# Design review: a nanobody against an oomycete BolA-like protein

Target, a BolA-like protein from Oomycota: MIITPTYLERKLAKTLGAYHVEAVDWSDGCKCRYSLLVVHDGFEGQGLLERHQSVYGYLREELVQIHALQLKTWTREQYLNKAKLLETSAQSTIEH

Starting nanobody: QVQLVESGGALVQPGGSLRLSCAASGRISSFPLMRWYRQAPGKEREWVAYIWIFADITLYEDSVKGRFTISRDDARNTVYLQMNSLKPEDTAVYYCAANRGRSVYSAAYWGQGTQVTVSS

A model of the two together, with the target as the first chain:
Amino acid sequence: MIITPTYLERKLAKTLGAYHVEAVDWSDGCKCRYSLLVVHDGFEGQGLLERHQSVYGYLREELVQIHALQLKTWTREQYLNKAKLLETSAQSTIEH
Amino acid sequence: QVQLVESGGALVQPGGSLRLSCAASGRISSFPLMRWYRQAPGKEREWVAYIWIFADITLYEDSVKGRFTISRDDARNTVYLQMNSLKPEDTAVYYCAANRGRSVYSAAYWGQGTQVTVSS
């Protein structure tokens, strides 16, 4: 199978029903090192280990080829709060 | 139109420390991916460190783990590479890169590089 950032994003959106998925290929050629941000309402009330195990379960086949996977698992609220914080910081920088 | 300027490269003795800076002309929050690369004479350019600013993810090449730290200062539009316990093998020109996309294959902005030399 051919793994790409778009492939991972589509699979998790379809299988997990994630609100937002963003994948980055940092392999520098080997296509084996990825970072994932997975945003899912179902993570609400779950600890970090449980969230990660859920994502790994949907990526079982892909993890055979992936040598390094950095995973961030946020609720929708966490994602929106982060976006708001970055917007506020950017406004402060512009002022001058 | 976006410019990246590296600074802080120097000649240091083995075991020494340096902090490299990568100043951006635009907001670094507009660049989700920022990276440090290095290239030693006669060798291919290699990835050193990676920061995904929005997701608070930092990653390091195996040979620099525990010795190098990538960080950011959004107010100053600057990304740093703190290099400790420097070895002769770390001798290289160090480059900062920024991507607008989410893949290393997307267009990137590169700085001119800063020379780090580790020699006794």

The site centres on the target's strands, including Glu22 to Asp25, Ser35 to Leu37, Gln70, Lys72 and Trp74. Around them lie Trp26 in a loop, a helix carrying Pro5, Thr6 and Glu9, and another carrying Tyr79, Lys82, Ala83 and Leu86. The nanobody's CDR2 spans the strands and reaches the latter helix, CDR1 touches target Val24 and Ala90, and CDR3 pairs its backbone with target Asp25. Numbering runs sequentially along each chain, without an antibody scheme.

All structures and outcomes here are computed, and none comes from an assay. Each variant is made from the current lead, the best design so far, and ranked against it.

## CDR1 and CDR2 around target Glu22 and Val24

The Pro32→Lys variant is predicted to bind more tightly than the starting design. Pro32 in CDR1 has no steady contact with the target, whereas lysine forms a salt bridge with target Glu22 and lies against Val24. Its long chain and positive tip probably suit this pairing of an acid with a nonpolar neighbour. In CDR3, Arg102 also gains a hydrogen bond to target Thr6, and Tyr105 one to the backbone of target Gly29. This variant becomes the current lead.

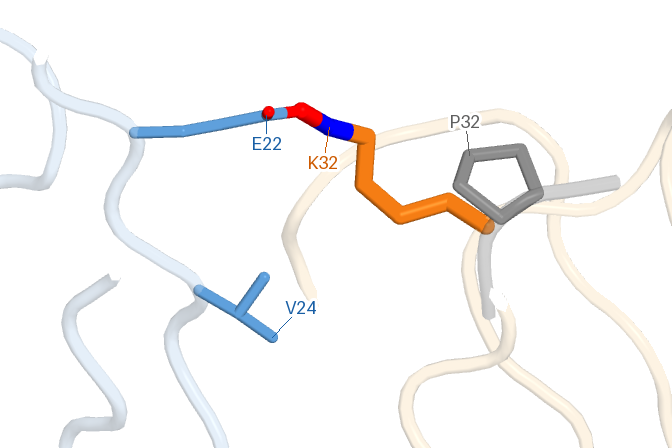
Pro32→Lys beside target Glu22 and Val24, with the old side chain in gray, the new one in orange and target residues in blue. Each close-up shows one of several predicted models, with close polar atoms joined by dashes; the description keeps to bonds found in a majority of the models.

The binder carrying Trp52→Lys/Phe54→Trp falls far short of the current lead in predicted binding. In the lead's CDR2, Trp52 covers target Glu22, Val24 and Ser35 to Leu37, while Phe54 sits in a pocket of target Leu37, Trp74, Tyr79, Lys82, Ala83 and Leu86. The variant cannot be placed reliably on the target. Lost aromatic surface at 52 or crowding at 54 could be responsible, but the two cannot be separated.

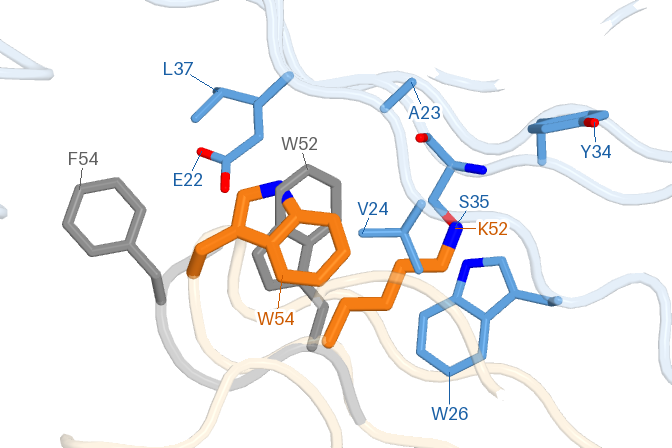
Trp52→Lys/Phe54→Trp laid onto the earlier design's pose, near target Glu22, Val24, Trp26, Ser35 and Leu37.

Introduced into the current lead, Lys32→Gly impairs predicted binding. Glycine gives up both the salt bridge to target Glu22 and the contact with Val24. Binder Arg102 now touches Glu22 but loses its hydrogen bond to target Thr6. This suggests that the earlier gain comes from the lysine side chain, beyond simply removing proline.

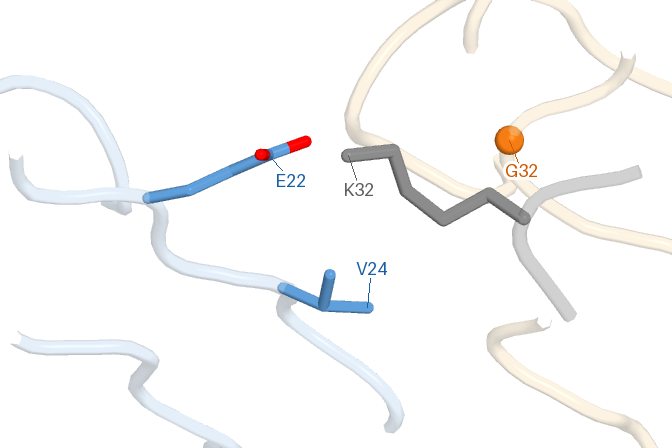
Lys32→Gly with target Glu22 and Val24.

With Leu33→Ile, the binder's modelled hold on the target is essentially unchanged. Both isomers rest on target Val24 from CDR1, so the contact seems to tolerate either branching pattern. The current lead stays.

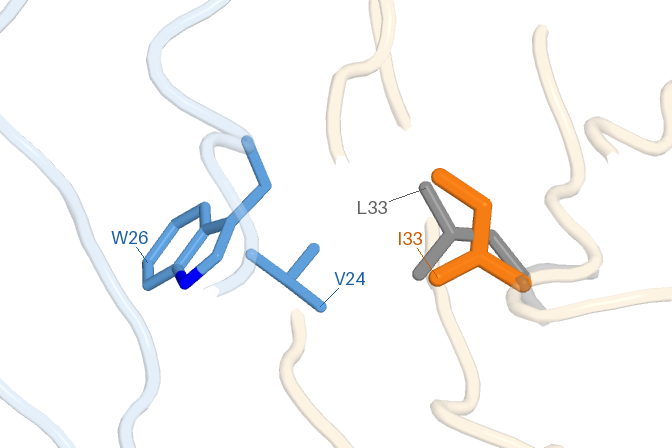
Leu33→Ile next to target Val24 and Trp26.

## The target's Trp26 loop and Lys72

The Leu33→Ile/Tyr105→Ser variant is predicted to be tighter than the current lead. Ile33 here touches target Trp26 as well as Val24. In CDR3, Tyr105 lies against target Gly29 and bonds to its backbone, whereas serine makes no lasting contact. Elsewhere, binder Thr58 gains a backbone hydrogen bond to target Gln70, and binder Ser103 meets target Asp25.

Since Ile33 alone is neutral, the gain points to Ser105 or to the combination. The smaller residue may let the loops settle more favorably. Both swaps are carried forward.

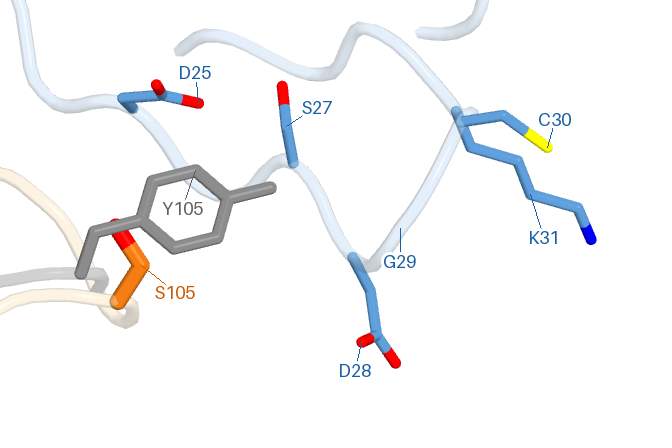
Tyr105→Ser beside target Asp25 and Ser27 to Lys31.

Carrying Lys32→Trp/Asp56→Tyr, the binder underperforms the current lead by a wide computed margin. Trp32 keeps neither of lysine's contacts with target Glu22 and Val24. In CDR2, Asp56 makes a backbone hydrogen bond to target Lys72 and a salt bridge with Lys82, while tyrosine only grazes Lys72. Binder Thr58 also loses its bond to target Gln70. Each swap removes a charge pair, so either or both could account for the drop.

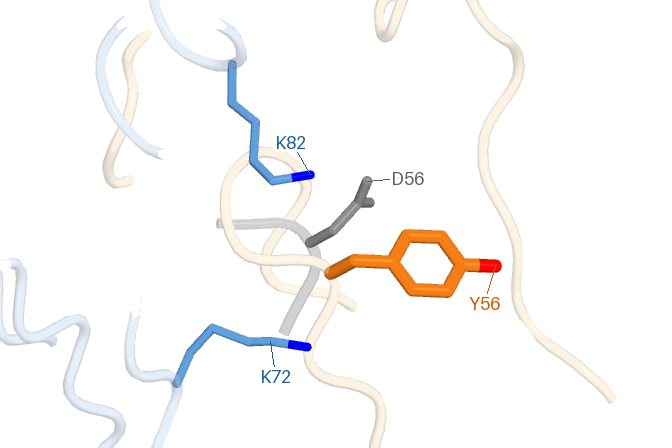
Asp56→Tyr with target Lys72 and Lys82.

## CDR2 across the target's strands

The Trp52→Asp swap severely impairs predicted binding. Tryptophan's broad contact with target Glu22, Val24, Trp26 and Ser35 to Leu37 gives way to a short acid near Glu22. Lost packing and charge repulsion are the likely costs. Binder Tyr50 picks up target Val24 and Ser35, and binder Ala55 reaches Leu37, but these contacts evidently do not compensate.

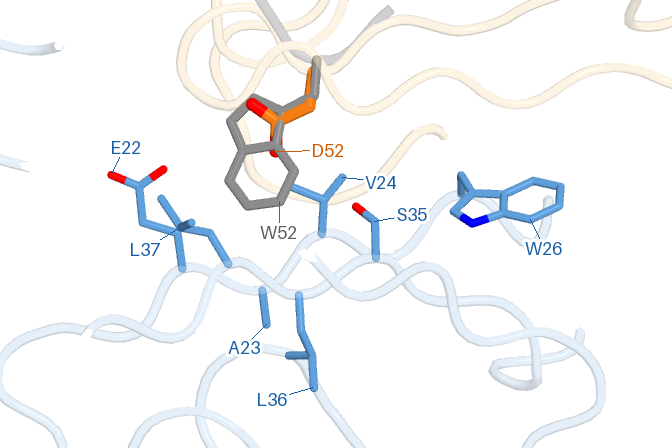
Trp52→Asp among target Glu22, Val24, Trp26 and Ser35 to Leu37.

With Trp52→Gln, the modelled hold on the target tightens. Glutamine covers less surface but stays against target Val24, and it hydrogen-bonds to Ser35 and to both the backbone and side chain of Glu22. A long, neutral amide appears to satisfy polar groups that tryptophan merely covers.

Binder Trp47 and Ala55 gain contacts with target Trp26 and Leu37 respectively, while binder Lys32 leaves Val24 and Thr58 loses its bond to target Gln70. This variant becomes the current lead.

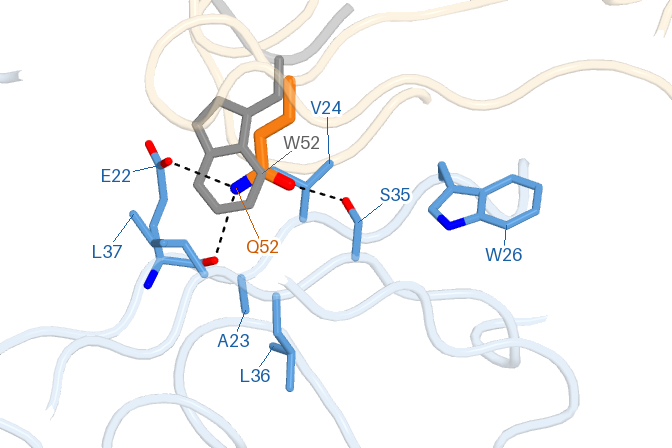
Trp52→Gln among target Glu22, Val24, Trp26 and Ser35 to Leu37.

The Ile57→Glu variant is expected to bind far more loosely than the current lead. Isoleucine lies across target Ser35, Gln70 and Lys72. Glutamate keeps only Lys72, with which it forms a salt bridge. Binder Trp47 also leaves target Trp26, and Gln52 loses its bond to the target Glu22 backbone. The charge pair seems a poor exchange for nonpolar packing.

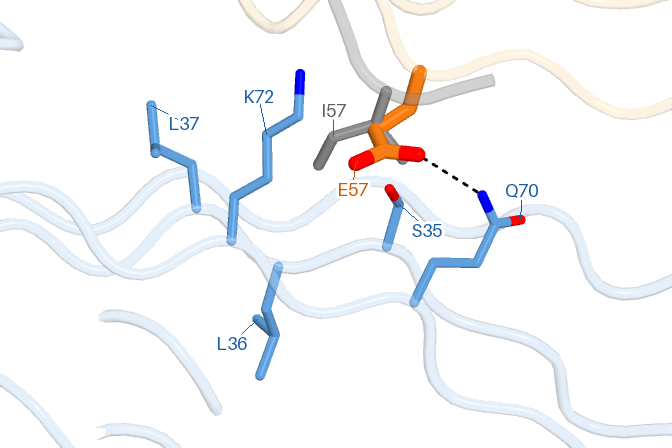
Ile57→Glu with target Ser35 to Leu37, Gln70 and Lys72.

The binder carrying Ala55→Ile trails far behind the current lead in predicted binding. Alanine touches target Leu37 and makes a backbone hydrogen bond to Lys72. Isoleucine contacts target Leu37, Lys72 and Trp74, but that bond disappears, as do binder Gln52's bonds to Glu22 and binder Trp47's contact with Trp26. The extra bulk probably pushes CDR2 out of position.

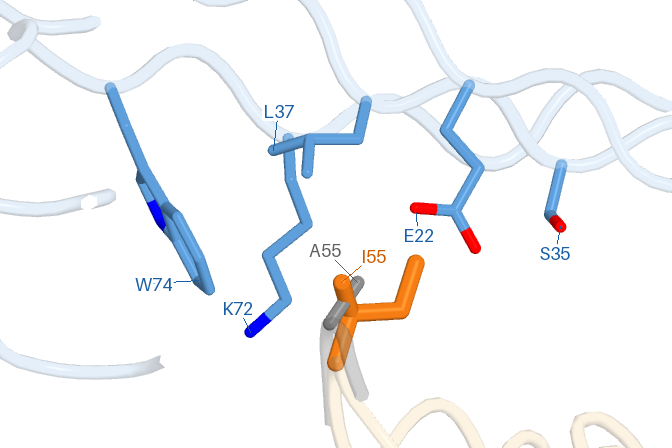
Ala55→Ile near target Glu22, Leu37, Lys72 and Trp74.

## The pocket at target Trp74 and the strands beside it

Placed in the current lead, Phe54→Ser sharply weakens predicted binding. Serine hydrogen-bonds to target Glu22 but abandons the ring's contacts with Leu37, Trp74 and the helix from Tyr79 to Leu86. Binder Ala55 gains a contact with target Trp74, which apparently cannot make up for vacating a largely hydrophobic pocket.

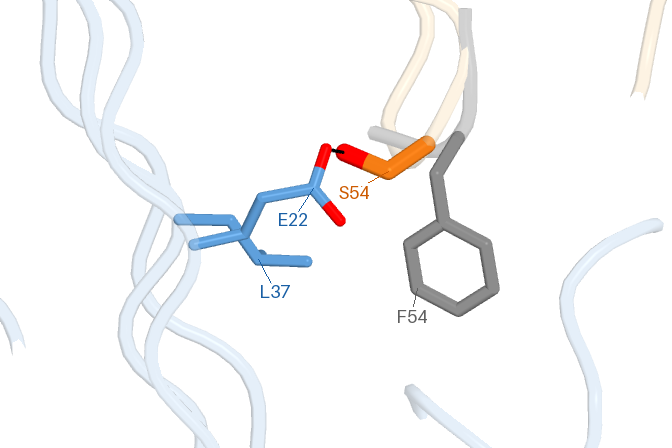
Phe54→Ser near target Glu22 and Leu37, with the old binder laid onto the new pose.

With Phe54→Tyr/Ser103→Asn, the computed hold loosens greatly. Tyrosine stays against the target helix and bonds to the backbones of Tyr79 and Ala83, but loses Leu37 and Trp74. In CDR3, Asn103 touches target Asp25 just as serine does. The contacts change more at 54, although this pair alone cannot assign the loss.

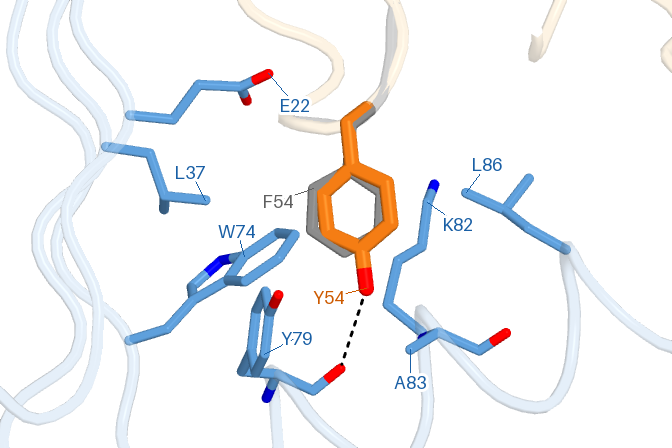
Phe54→Tyr from the paired swap, with target Leu37, Trp74, Tyr79, Lys82, Ala83 and Leu86.

The Ile57→Val variant is predicted to be much looser than the current lead. Valine retains target Gln70 and Lys72 but no longer reaches Ser35, while binder Asp56 gains a salt bridge with target Lys82. The penalty is large for one carbon and suggests a close fit, though the contacts only partly explain its size.

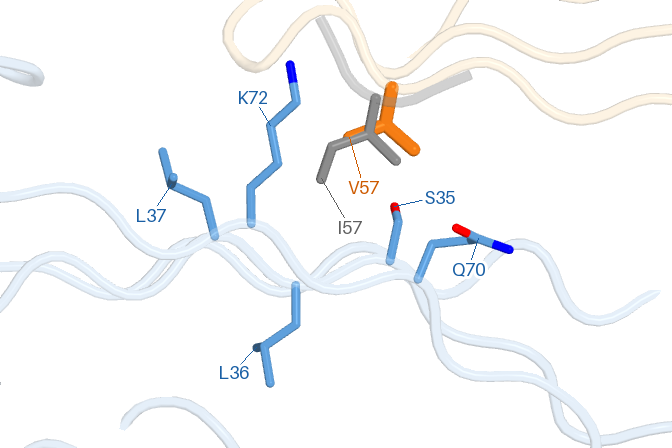
Ile57→Val with target Ser35 to Leu37, Gln70 and Lys72.

## CDR3 at target Pro5 and Glu9

Carrying Arg102→Ile, the binder is expected to underperform the current lead. Isoleucine preserves the contact with target Pro5 and the backbone pairing with Asp25, but loses arginine's packing and salt bridge with Glu9. A long, positive side chain probably suits this acidic spot better.

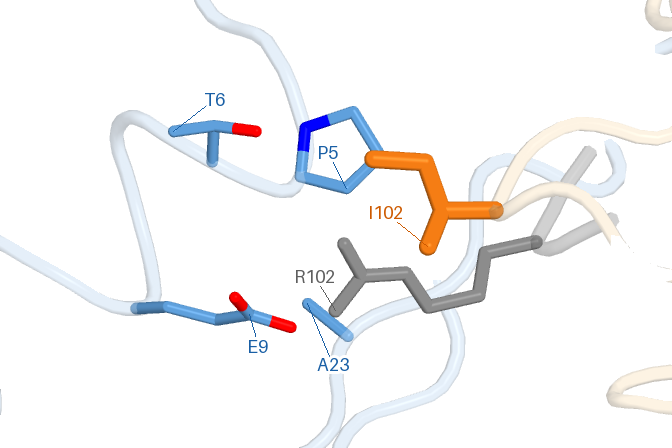
Arg102→Ile beside target Pro5, Thr6, Glu9 and Ala23.

Together, the swaps Phe54→His/Arg102→Lys strongly impair modelled binding. Lysine reproduces arginine's contacts with target Pro5, Glu9 and Asp25. Histidine, smaller and more polar than phenylalanine, only brushes target Glu22, Leu37, Trp74 and Lys82, and binder Lys32 loses its salt bridge to Glu22. A poorly filled pocket is a plausible cause, but neither swap is tested alone.

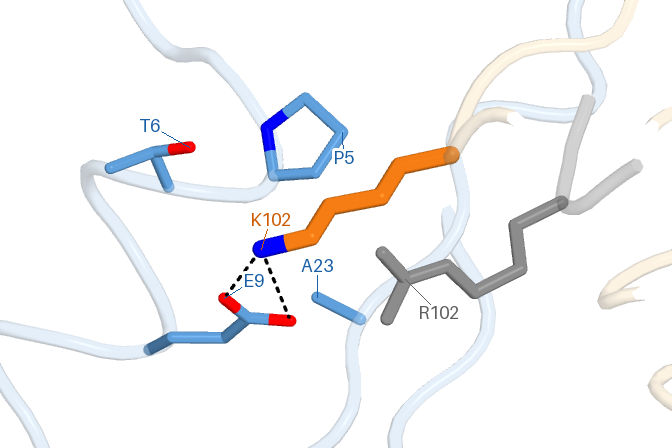
Arg102→Lys beside target Pro5, Thr6, Glu9 and Ala23.

## The CDR2 footprint, from target Trp26 to Leu86

With Leu59→Tyr, the predicted hold stays about the same. Both side chains lie against target Trp26 and Gln70, so there seems to be room for a ring. Binder Asp56 pairs with target Lys82 and binder Ile57 adds target Leu36, without a clear benefit. The current lead keeps leucine.

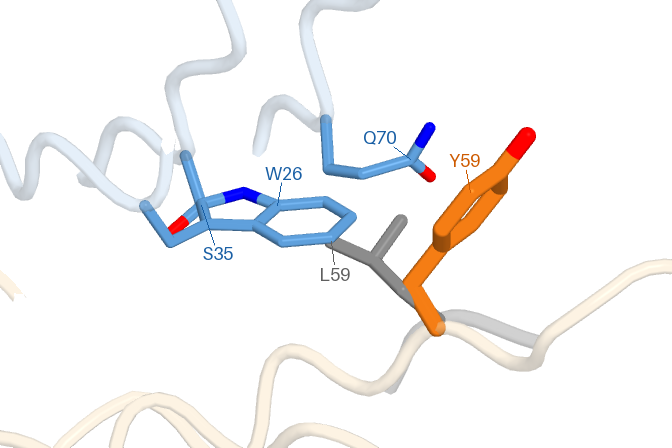
Leu59→Tyr with target Trp26, Ser35 and Gln70.

The Gln52→Asn variant is computed to bind far more loosely than the current lead. No dependable pose emerges, so its contacts cannot be read. Asparagine has the same amide on a chain one carbon shorter, and may fail to span target Glu22, Val24 and Ser35 as glutamine does.

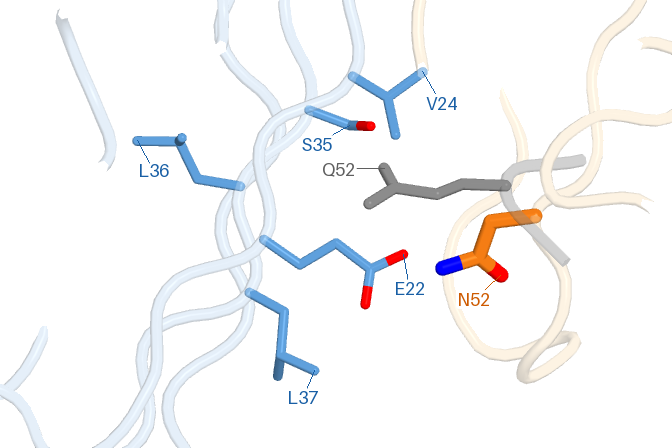
Gln52→Asn with target Glu22, Val24 and Ser35 to Leu37.

The binder carrying Ile57→Asn/Val104→Arg ranks far below the current lead in predicted binding. Asn57 keeps target Ser35, Gln70 and Lys72 and adds a bond to the Gln70 backbone. In CDR3, Val104 pairs with the backbone of target Asp25 and rests on Trp26, whereas arginine touches only Ser27. Binder Trp47 gains target Asp28 and Arg33. The cost could come from polarity at 57, the lost CDR3 pairing, or both.

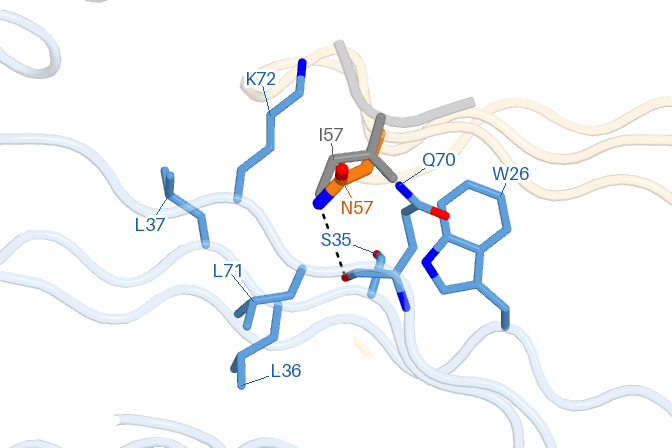
Ile57→Asn near target Trp26, Ser35 to Leu37 and Gln70 to Lys72.

On its own in the current lead, Phe54→Tyr greatly impairs predicted binding. Tyrosine touches all of phenylalanine's pocket partners and adds bonds to the backbones of target Tyr79 and Ala83, so the contacts do not explain the loss. The hydroxyl may crowd the pocket or be costly to bury. This swap is enough to cause a large drop without Ser103→Asn.

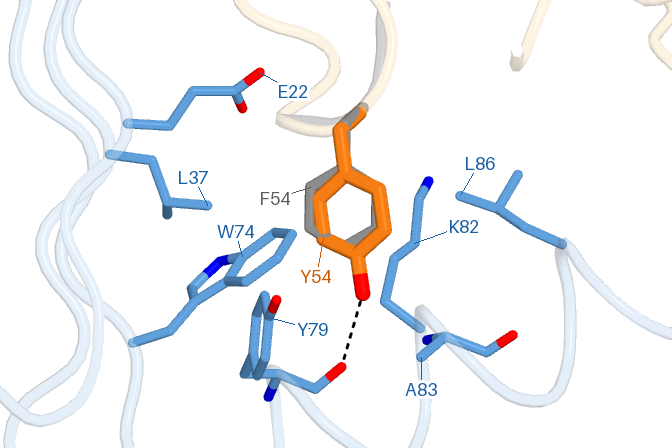
Phe54→Tyr alone, with target Leu37, Trp74, Tyr79, Lys82, Ala83 and Leu86.

## The whole interface

The best design in the series carries Pro32→Lys/Leu33→Ile/Trp52→Gln/Tyr105→Ser. It is predicted to bind far better than the start, and its interface is modelled with confidence.

Its sequence: QVQLVESGGALVQPGGSLRLSCAASGRISSFKIMRWYRQAPGKEREWVAYIQIFADITLYEDSVKGRFTISRDDARNTVYLQMNSLKPEDTAVYYCAANRGRSVSSAAYWGQGTQVTVSS

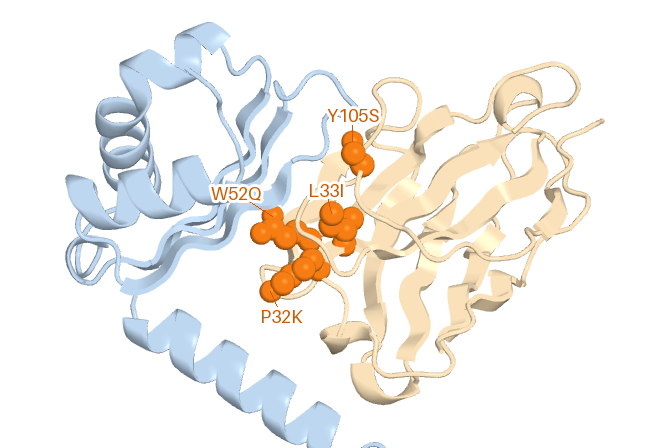
The whole final complex, with the target in pale blue, the binder in pale orange and side chains that differ from the start as orange spheres.

The predictions favor a closely fitted CDR2. Phe54 fills the pocket between target Leu37, Trp74 and the adjoining helix, and Gln52 offers a neutral amide long enough to reach target Glu22 and Ser35. Ala55 stays small beside target Leu37, while Ile57 lays nonpolar bulk across target Ser35, Gln70 and Lys72.

Around this core, they favor positive side chains at binder positions 32 and 102, facing target Glu22 and Glu9, and serine over tyrosine at 105 alongside Ile33. Binder Val104 and its backbone pairing with target Asp25 look worth keeping, though that evidence comes from a paired swap. Binder position 33 accepts leucine or isoleucine, and 59 accepts leucine or tyrosine.

In the binder, the predictions argue against short polar residues at 52, serine or tyrosine at 54, extra bulk at 55, and a smaller or acidic residue at 57. In these variants, a new hydrogen bond or salt bridge does not make up for disturbing the fit at 54 or 57.